Nanobody designs against elongation factor P

The starting design is a 112-residue nanobody with no reliably predicted position on its target, elongation factor P from Alphaproteobacteria.

Target sequence, possibly a single domain: MALLDQGEYICALPGDASGSAWLEQDARDFTIIGGSSYRSGNSAGTYLMEGKQVTFTRGPMRGMKFMRLGSGILQEVGNDGKLGRLRCHRSGPVRN

Starting nanobody: EVQLVESGGGLVQAGGSLRLSCVASGIIISKHIMAWYRQPPGNERDWVATIRRERLNYADSVKGRFTVSRDNAKNTLYLQMNSLEPEDTATYYCWDFLKGIWGQGTLVTVSS

Structure prediction before any mutation:
């Protein structure tokens, strides 16, 4: 069974990060926890990873798809199979 | 154009220290989320540390031994690596999360 590396992830759009208000309470943060589970804000959900393809199957990120490019590195994939715009990177450990 | 250039890698014996530098141009690093990653030979890139505004996060394997800092006047990100172990052998990359770019990498080899 393939699982993502546990930890806090930050997602951002390319070229929109001039240092403006991406910070604090950004809803694009999520945490990968054990058992194919994740948290985003006060909500939880599940994901499935098949090879390098990751699909969020339940919760606030349901329906989002990513390609795992490396340890803690995800690139959004659109429904047409082309690369999406969102990139997510592991940025910290799991918090209790 | 945005560039990240890592340097400071080399061969060092276990227990030794190195300081890596990542010189940035085309961005202001103090306004970005910056990270260090490393890619051991034959393995995937793996997260080492992140600096996000005033918050620093480290992978458990390096906590207490590695320190991230930056010099805003030189627009340079640093990774101070102490108590190096053979398992730290890797190409180290600087990452700008918001622009989604990597540097070219700098090789660190830790011999036993």
């Amino acid at each position: 069974m393939a699982l993502l590396d546990q930890g806090e992830y930050i997602c951002a759009l390319p070229g929109d990060a001039s240092g403006s208000a991406w910070l604090e309470q950004d809803a694009r943060d999520f945490t990968i926890i054990g058992g194919s589970s994740y948290r985003s804000g006060n909500s939880a959900g599940t994901y499935l990873m098949e090879g390098k393809q990751v699909t969020f199957t339940r919760g606030p990120m349901r329906g989002m798809k990513f390609m795992r490019l490396g340890s803690g590195i995800l690139q959004e994939v659109g429904n047409d199979g082309k690369l999406g715009r969102l990139r997510c990177h592991r940025s910290g450990p799991v918090r209790n | 154009e945005v560039q990240l250039v890592e340097s400071g890698g080399g061969l060092v014996q276990a227990g030794g220290s190195l300081r890596l530098s990542c010189v940035a141009s085309g961005i202001i690093i103090s306004k970005h989320i910056m990270a260090w990653y490393r890619q051991p030979p034959g393995n995937e890139r793996d997260w080492v540390a992140t600096i996000r505004r005033e918050r620093l996060n480290y992978a458990d394997s390096v906590k207490g031994r590695f320190t991230v800092s930056r010099d805003n006047a030189k627009n340079t990100l640093y990774l101070q690596m102490n108590s190096l172990e053979p398992e730290d052998t890797a190409t180290y990359y600087c990452w700008d999360f918001l622009k989604g770019i990597w540097g070219q990498g700098t090789l660190v080899t830790v011999s036993s």

All structures and outcomes here are computed, and none has been confirmed by experiment. Residues are numbered sequentially along each chain, not by an antibody scheme. Each design is built on and compared with the best so far, called the reference.

With aspartate in place of Asn57 in CDR2, the binder is expected to bind more tightly. It now has a defined pose, in which Asp57 lies against the target's Gly92 and Pro93 and forms a salt bridge with its Arg95. Aspartate adds a negative charge at almost no change in size, so that pairing plausibly helps position the binder. This design becomes the reference.

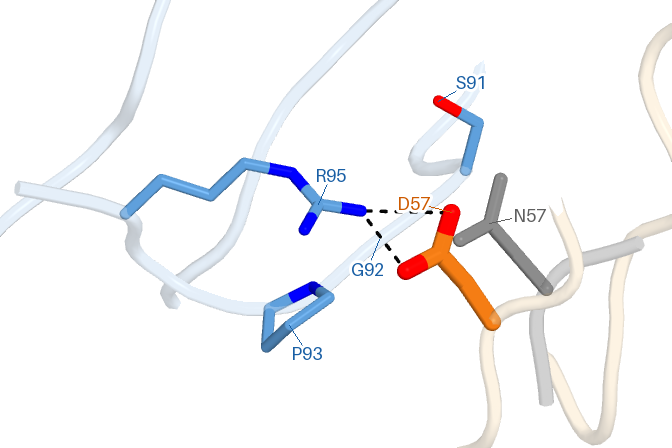
Aspartate in place of Asn57 near target Gly92, Pro93 and Arg95, with the old side chain gray, the new one orange and target residues blue. Each close-up shows one of several predicted models, with close polar atoms joined by dashes; only those that persist from model to model count as bonds in the text.

In terms of predicted binding, proline in place of Thr50 and threonine in place of Asp57 in CDR2, with glutamate in place of Gly100 in CDR3, are a large step backward. In the reference, Thr50 rests on target Ser91, Asp57 pairs with target Arg95, and Gly100 grazes target Arg87. The variant cannot be placed reliably. Losing the salt bridge or constraining the backbone with proline could be responsible, but the effects cannot be separated.

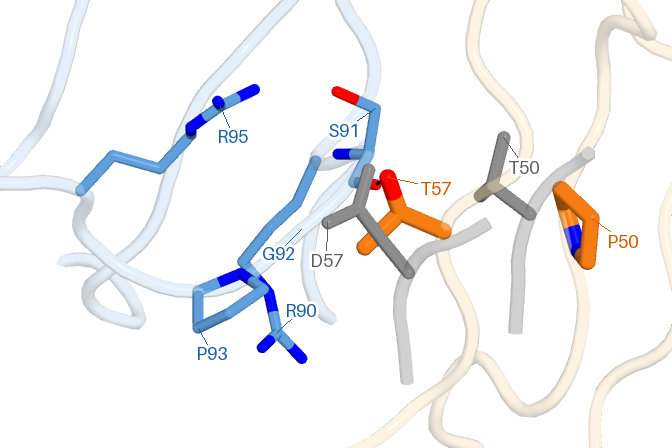
Threonine in place of Asp57 and proline in place of Thr50, near target Arg90, Ser91 and Arg95.

The variant with tryptophan in place of Asp57 shows much poorer predicted binding. No dependable pose remains. A bulky, neutral indole cannot form the salt bridge to target Arg95 and may fit badly beside Gly92 and Pro93. Asp57 stays.

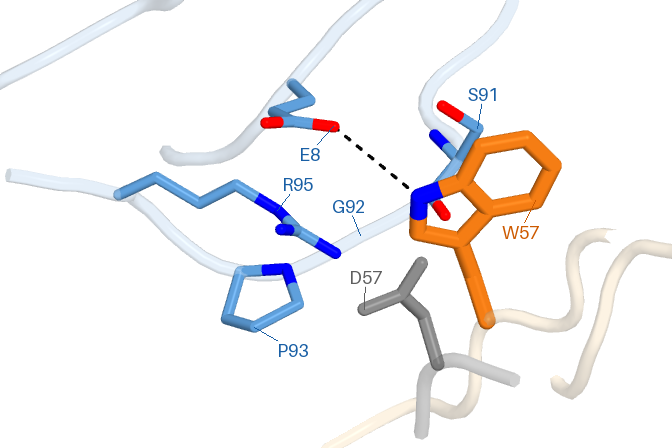
Tryptophan in place of Asp57, near target Gly92, Pro93 and Arg95.

Isoleucine in place of Thr50, together with tyrosine in place of Phe97 and methionine in place of Leu98 in CDR3, is predicted to strongly disfavor complex formation. Beforehand, Thr50 meets target Ser91, Leu98 meets target Trp22, and Phe97 sits among the target's Ile10, Cys11, Ala12 and His89. Afterward, the pose is uncertain. Tyrosine's hydroxyl may suit that largely nonpolar patch poorly, though either of the other mutations could be the cause. None is kept.

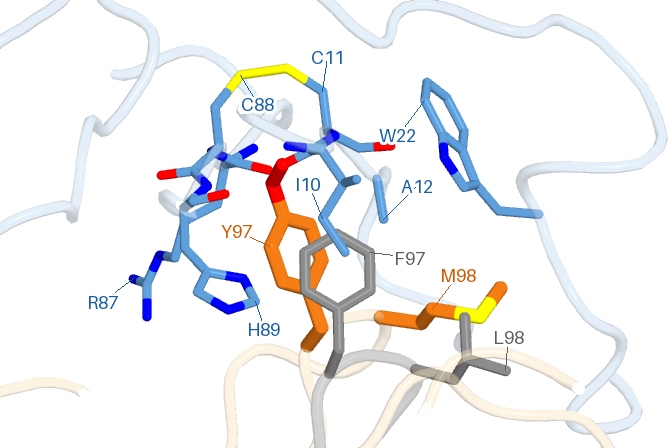
Tyrosine in place of Phe97 and methionine in place of Leu98, near target Ile10, Ala12, Trp22 and His89.

With valine in place of Ser30 and serine in place of His32 in CDR1, plus asparagine in place of Leu98, the binder is expected to bind much more tightly. The pose shifts. Where Leu98 leaned on target Trp22, Asn98 lies against target Gly15 and hydrogen bonds to its backbone, while its own backbone bonds to target Arg87. Binder positions 30 and 32, previously without steady partners, just brush Trp22.

Elsewhere, binder Lys31 gains packing and a hydrogen bond at the backbone of target Gly19, and binder Ile33 moves from target Ile10 to His89. Hydrogen bonds from binder Tyr37 to target His89 and binder Asp46 to target Ser71 are lost. An amide is a natural partner for exposed loop backbone, but this design alone cannot assign credit. All three mutations enter the reference.

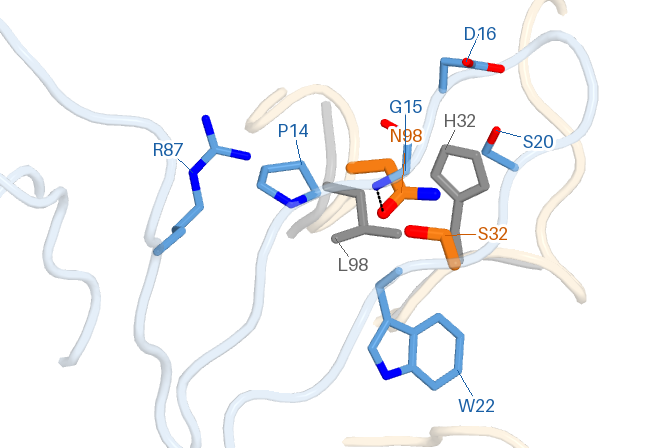
Asparagine in place of Leu98 and serine in place of His32, near target Gly15, Trp22 and Arg87, with the old binder laid onto the new pose.

In terms of predicted binding, tyrosines in place of Arg52 and Arg55 in CDR2, with aspartate in place of Phe97, are a major setback. The binder has no settled position. In the reference, Arg52 and Arg55 form salt bridges with target Glu24 and Glu8 respectively, and Arg52 also lies along target Ile10 and Trp22. Phe97 nestles among the target's Ala12, Pro14, Trp22, Arg87 and His89. The design removes both positive charges and swaps a well-packed ring for a carboxylate, any of which could be costly.

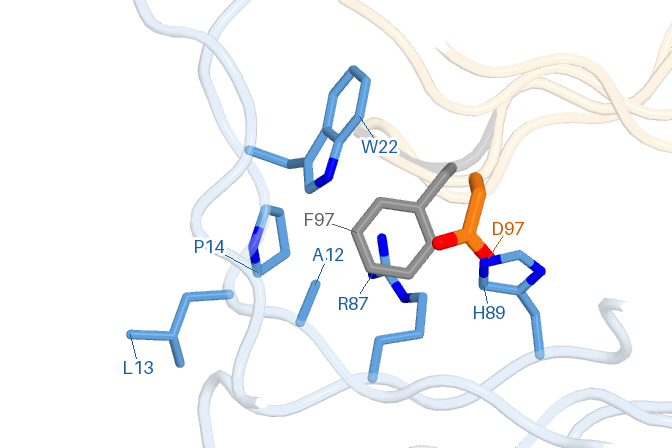
Aspartate in place of Phe97, laid onto the earlier pose near target Ala12, Pro14, Trp22 and His89.

The variant with serine in place of Thr50 shows essentially unchanged predicted binding. Thr50 hydrogen bonds to the backbone of target Arg90, whereas serine only skims that residue. Meanwhile, binder Asp46 gains a hydrogen bond to target Ser71 but approaches the like charge of target Asp5. These changes may offset one another, and the reference keeps threonine.

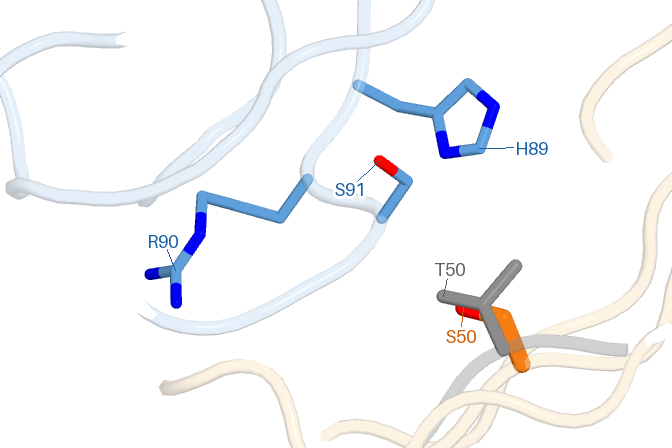
Serine in place of Thr50, near target His89, Arg90 and Ser91.

Aspartate in place of Gly100 is predicted to favor complex formation. Glycine makes only glancing contact with target Arg87, and aspartate adds an equally light touch on target Leu69, so the contacts do not explain the gain. Longer-range attraction to Arg87 or a less flexible CDR3 might contribute. Asp100 is carried forward.

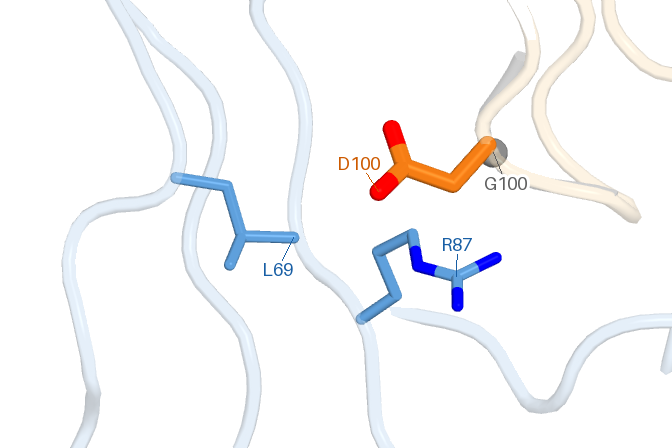
Aspartate in place of Gly100, near target Leu69 and Arg87.

With asparagine in place of Ile33, glycine in place of Arg52 and threonine in place of Asn98, the binder is expected to bind far less tightly. No trustworthy pose emerges. Each CDR loses an engaged side chain: Ile33 covered target Trp22 and His89, Arg52 reached target Ile10, Trp22 and Glu24, and Asn98 bonded to target Gly15. Reduced packing around Trp22 is one possible cause.

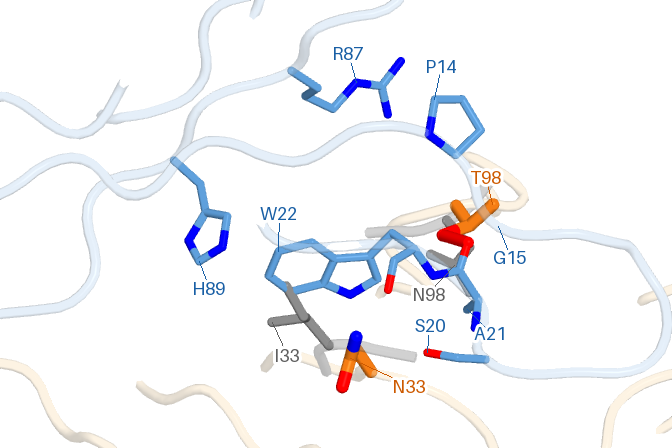
Threonine in place of Asn98 and asparagine in place of Ile33, near target Gly15, Trp22 and His89.

In terms of predicted binding, asparagine in place of Lys31, with threonines in place of Ile33 and Asn98, falls far behind the reference. The binder shifts, and position 31 loses target Gly19 without finding another steady partner. Thr33 hydrogen bonds to target Glu24 instead of covering Trp22 and His89, while Thr98 trades target Gly15 and Arg87 for backbone pairing with Ala21 and Trp22.

Binder Tyr37 and Asp46 gain polar contacts with target Arg90, and Asp46 also with Ser71. However, binder Thr50 loses its hydrogen bond, and Arg52 and Arg53 come off target Trp22. The new polar contacts apparently cannot make up for those given up.

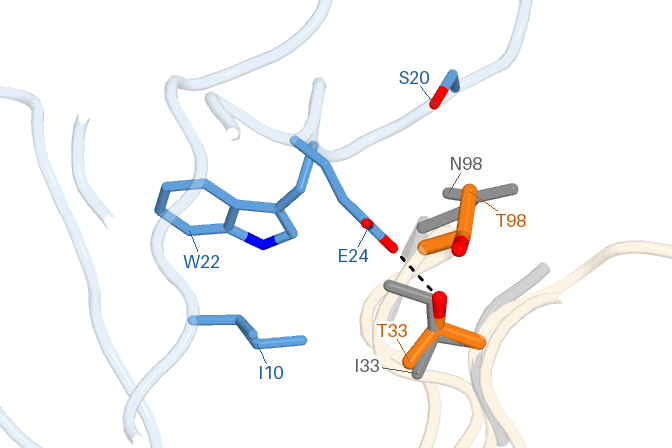
Threonines in place of Asn98 and Ile33, near target Trp22 and Glu24, with the old binder laid onto the new pose.

The variant with aspartate in place of Asn98 shows much poorer predicted binding. Its placement becomes unreliable. Aspartate has nearly the shape of asparagine, but it is charged and its side chain cannot donate a hydrogen bond. This suggests that the target backbone at Gly15 needs a donor, and repulsion from the target's neighboring Asp16 may add to the penalty.

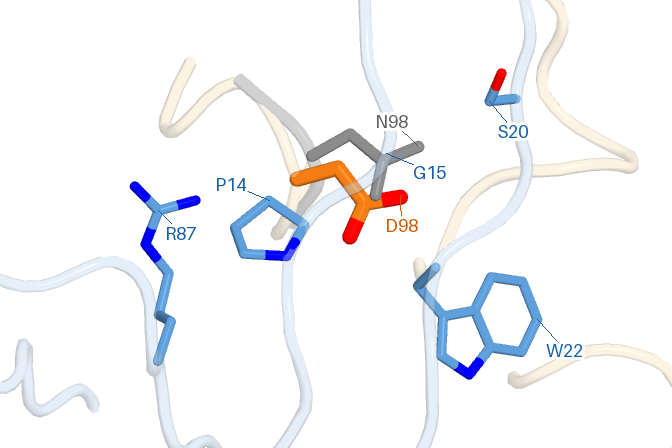
Aspartate in place of Asn98, laid onto the earlier pose near target Pro14, Gly15 and Arg87.

Alanine in place of Lys99 in CDR3 is predicted to weigh heavily against complex formation. Lysine rests against target Ala17, and without it the binder has no clear pose. That modest contact hardly explains so large a loss. Lysine may also support the loop's shape or complement negative charge nearby, and it stays.

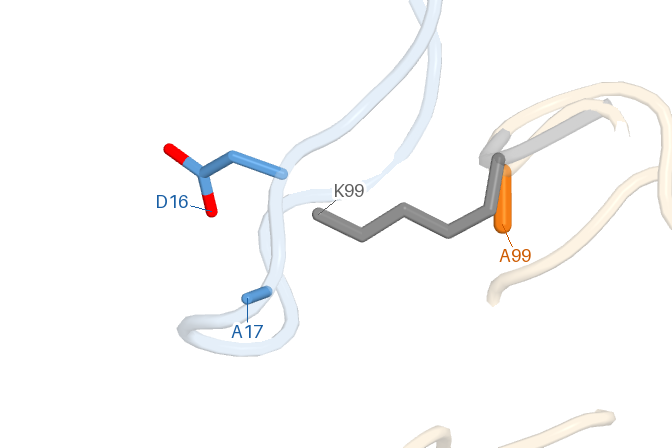
Alanine in place of Lys99, laid onto the earlier pose near target Asp16 and Ala17.

With asparagine in place of Asp100, the binder is expected to bind about as tightly. The light contacts with target Leu69 and Arg87 persist, joined by one with Ile73. Because a neutral amide does about as well, charge is unlikely to be the main reason aspartate improves on glycine. The reference retains Asp100.

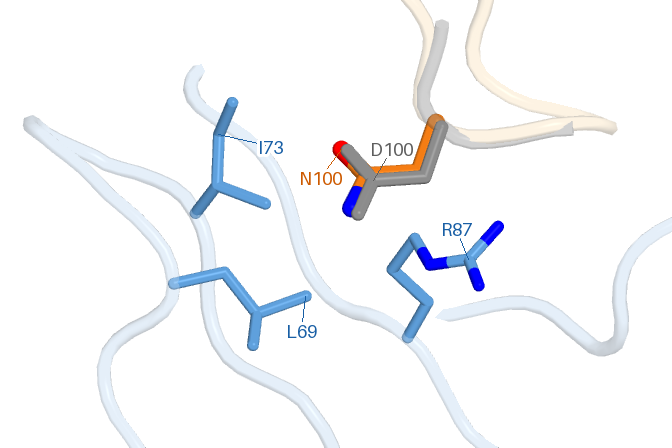
Asparagine in place of Asp100, near target Leu69, Ile73 and Arg87.

In terms of predicted binding, leucine in place of Asn98 is a large step backward. The pose moves, and the bonds to target Gly15 and Arg87 give way to a backbone pairing with Trp22. Binder Lys31 stops packing against target Gly19, binder Ile33 slides from target Trp22 and His89 to Ile10 and Glu24, and binder Asp46 regains target Ser71. Since this reversion leaves Val30 and Ser32 in place, it isolates Asn98 as important, probably because its amide holds the binder in register.

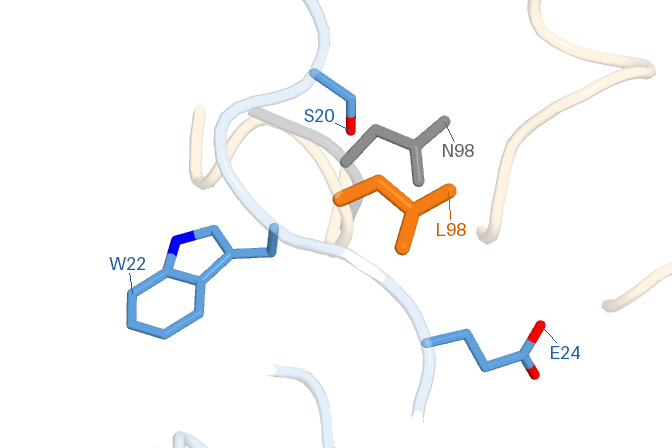
Leucine in place of Asn98, near target Ser20, Trp22 and Glu24, with the old binder laid onto the new pose.

The variant with glycine in place of Arg53 in CDR2 shows little change in predicted binding. Arginine lies against target Trp22, which glycine scarcely reaches. That particular contact therefore seems dispensable, although the reference keeps Arg53.

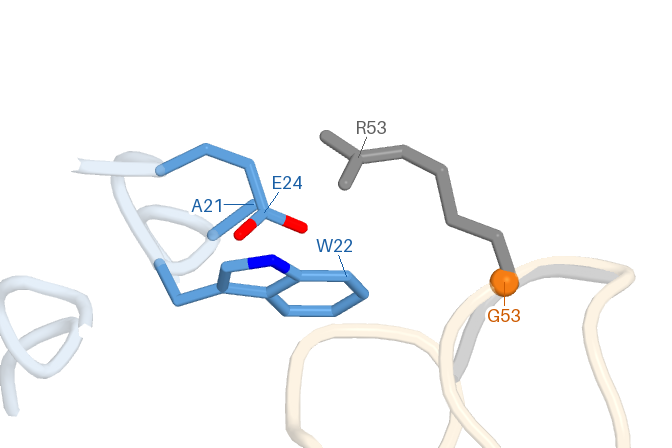
Glycine in place of Arg53, near target Ala21, Trp22 and Glu24.

Tyrosine in place of Ile28 in CDR1, combined with tryptophan in place of Arg53 and threonine in place of Asn98, is predicted to strongly disfavor complex formation. The variant finds no convincing pose. In the reference, Ile28 has no steady partner, Arg53 meets target Trp22, and Asn98 bonds to target Gly15. The single mutations at position 98 make the missing amide the leading suspect, but the two new aromatic rings are not cleared.

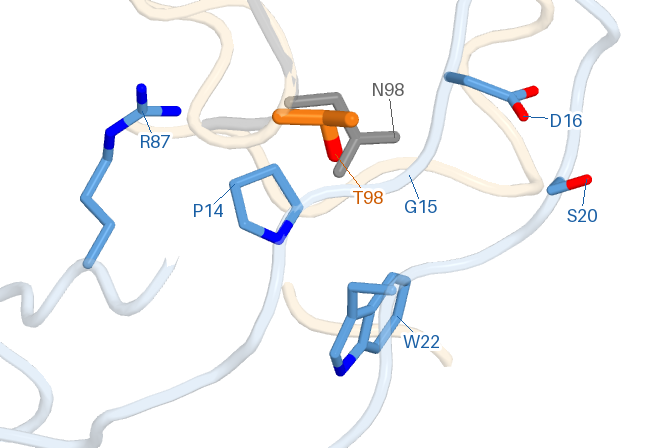
Threonine in place of Asn98, laid onto the earlier pose near target Gly15, Trp22 and Arg87.

The best design overall carries Val30, Ser32, Asp57, Asn98 and Asp100. It is predicted to bind far better than the start, with moderate confidence in the modelled interface.

Its sequence: EVQLVESGGGLVQAGGSLRLSCVASGIIIVKSIMAWYRQPPGNERDWVATIRRERLDYADSVKGRFTVSRDNAKNTLYLQMNSLEPEDTATYYCWDFNKDIWGQGTLVTVSS

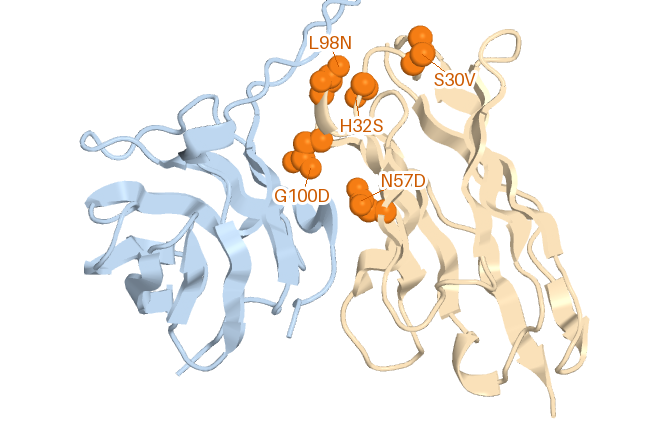
The whole final complex, with the target pale blue, the binder pale orange and side chains that differ from the start as orange spheres.

The predictions favor a binder that engages the target's Gly15 to Gly19 loop while covering its Trp22 and His89. The firmest preferences are in CDR3: asparagine at 98 for the target's Gly15 backbone, lysine over alanine at 99, and aspartate or asparagine over glycine at 100. Aspartate is also favored at binder position 57, although in the best design it rests on target Ser91 without the earlier Arg95 salt bridge. Position 50 accepts either threonine or serine, and position 53 tolerates glycine.

The modelled contacts also support keeping the binder's nonpolar Phe97 and Ile33 over target Trp22 and His89, its positive Arg52 opposite target Glu24, and its Lys31 at target Gly19, though these are only ever mutated in combination. Unmutated binder residues complete the interface: Tyr37, Trp95 and Trp102 surround target Ile73, Trp47 and Asp60 cover target Arg90 to Pro93, and Glu44 and Arg45 reach target Arg68 and Ser71. The predictions argue against aspartate or leucine at 98, alanine at 99 and tryptophan at 57, and, less directly, against threonine at 98 or combinations that replace the nonpolar side chains at 33 or 97 with more polar ones.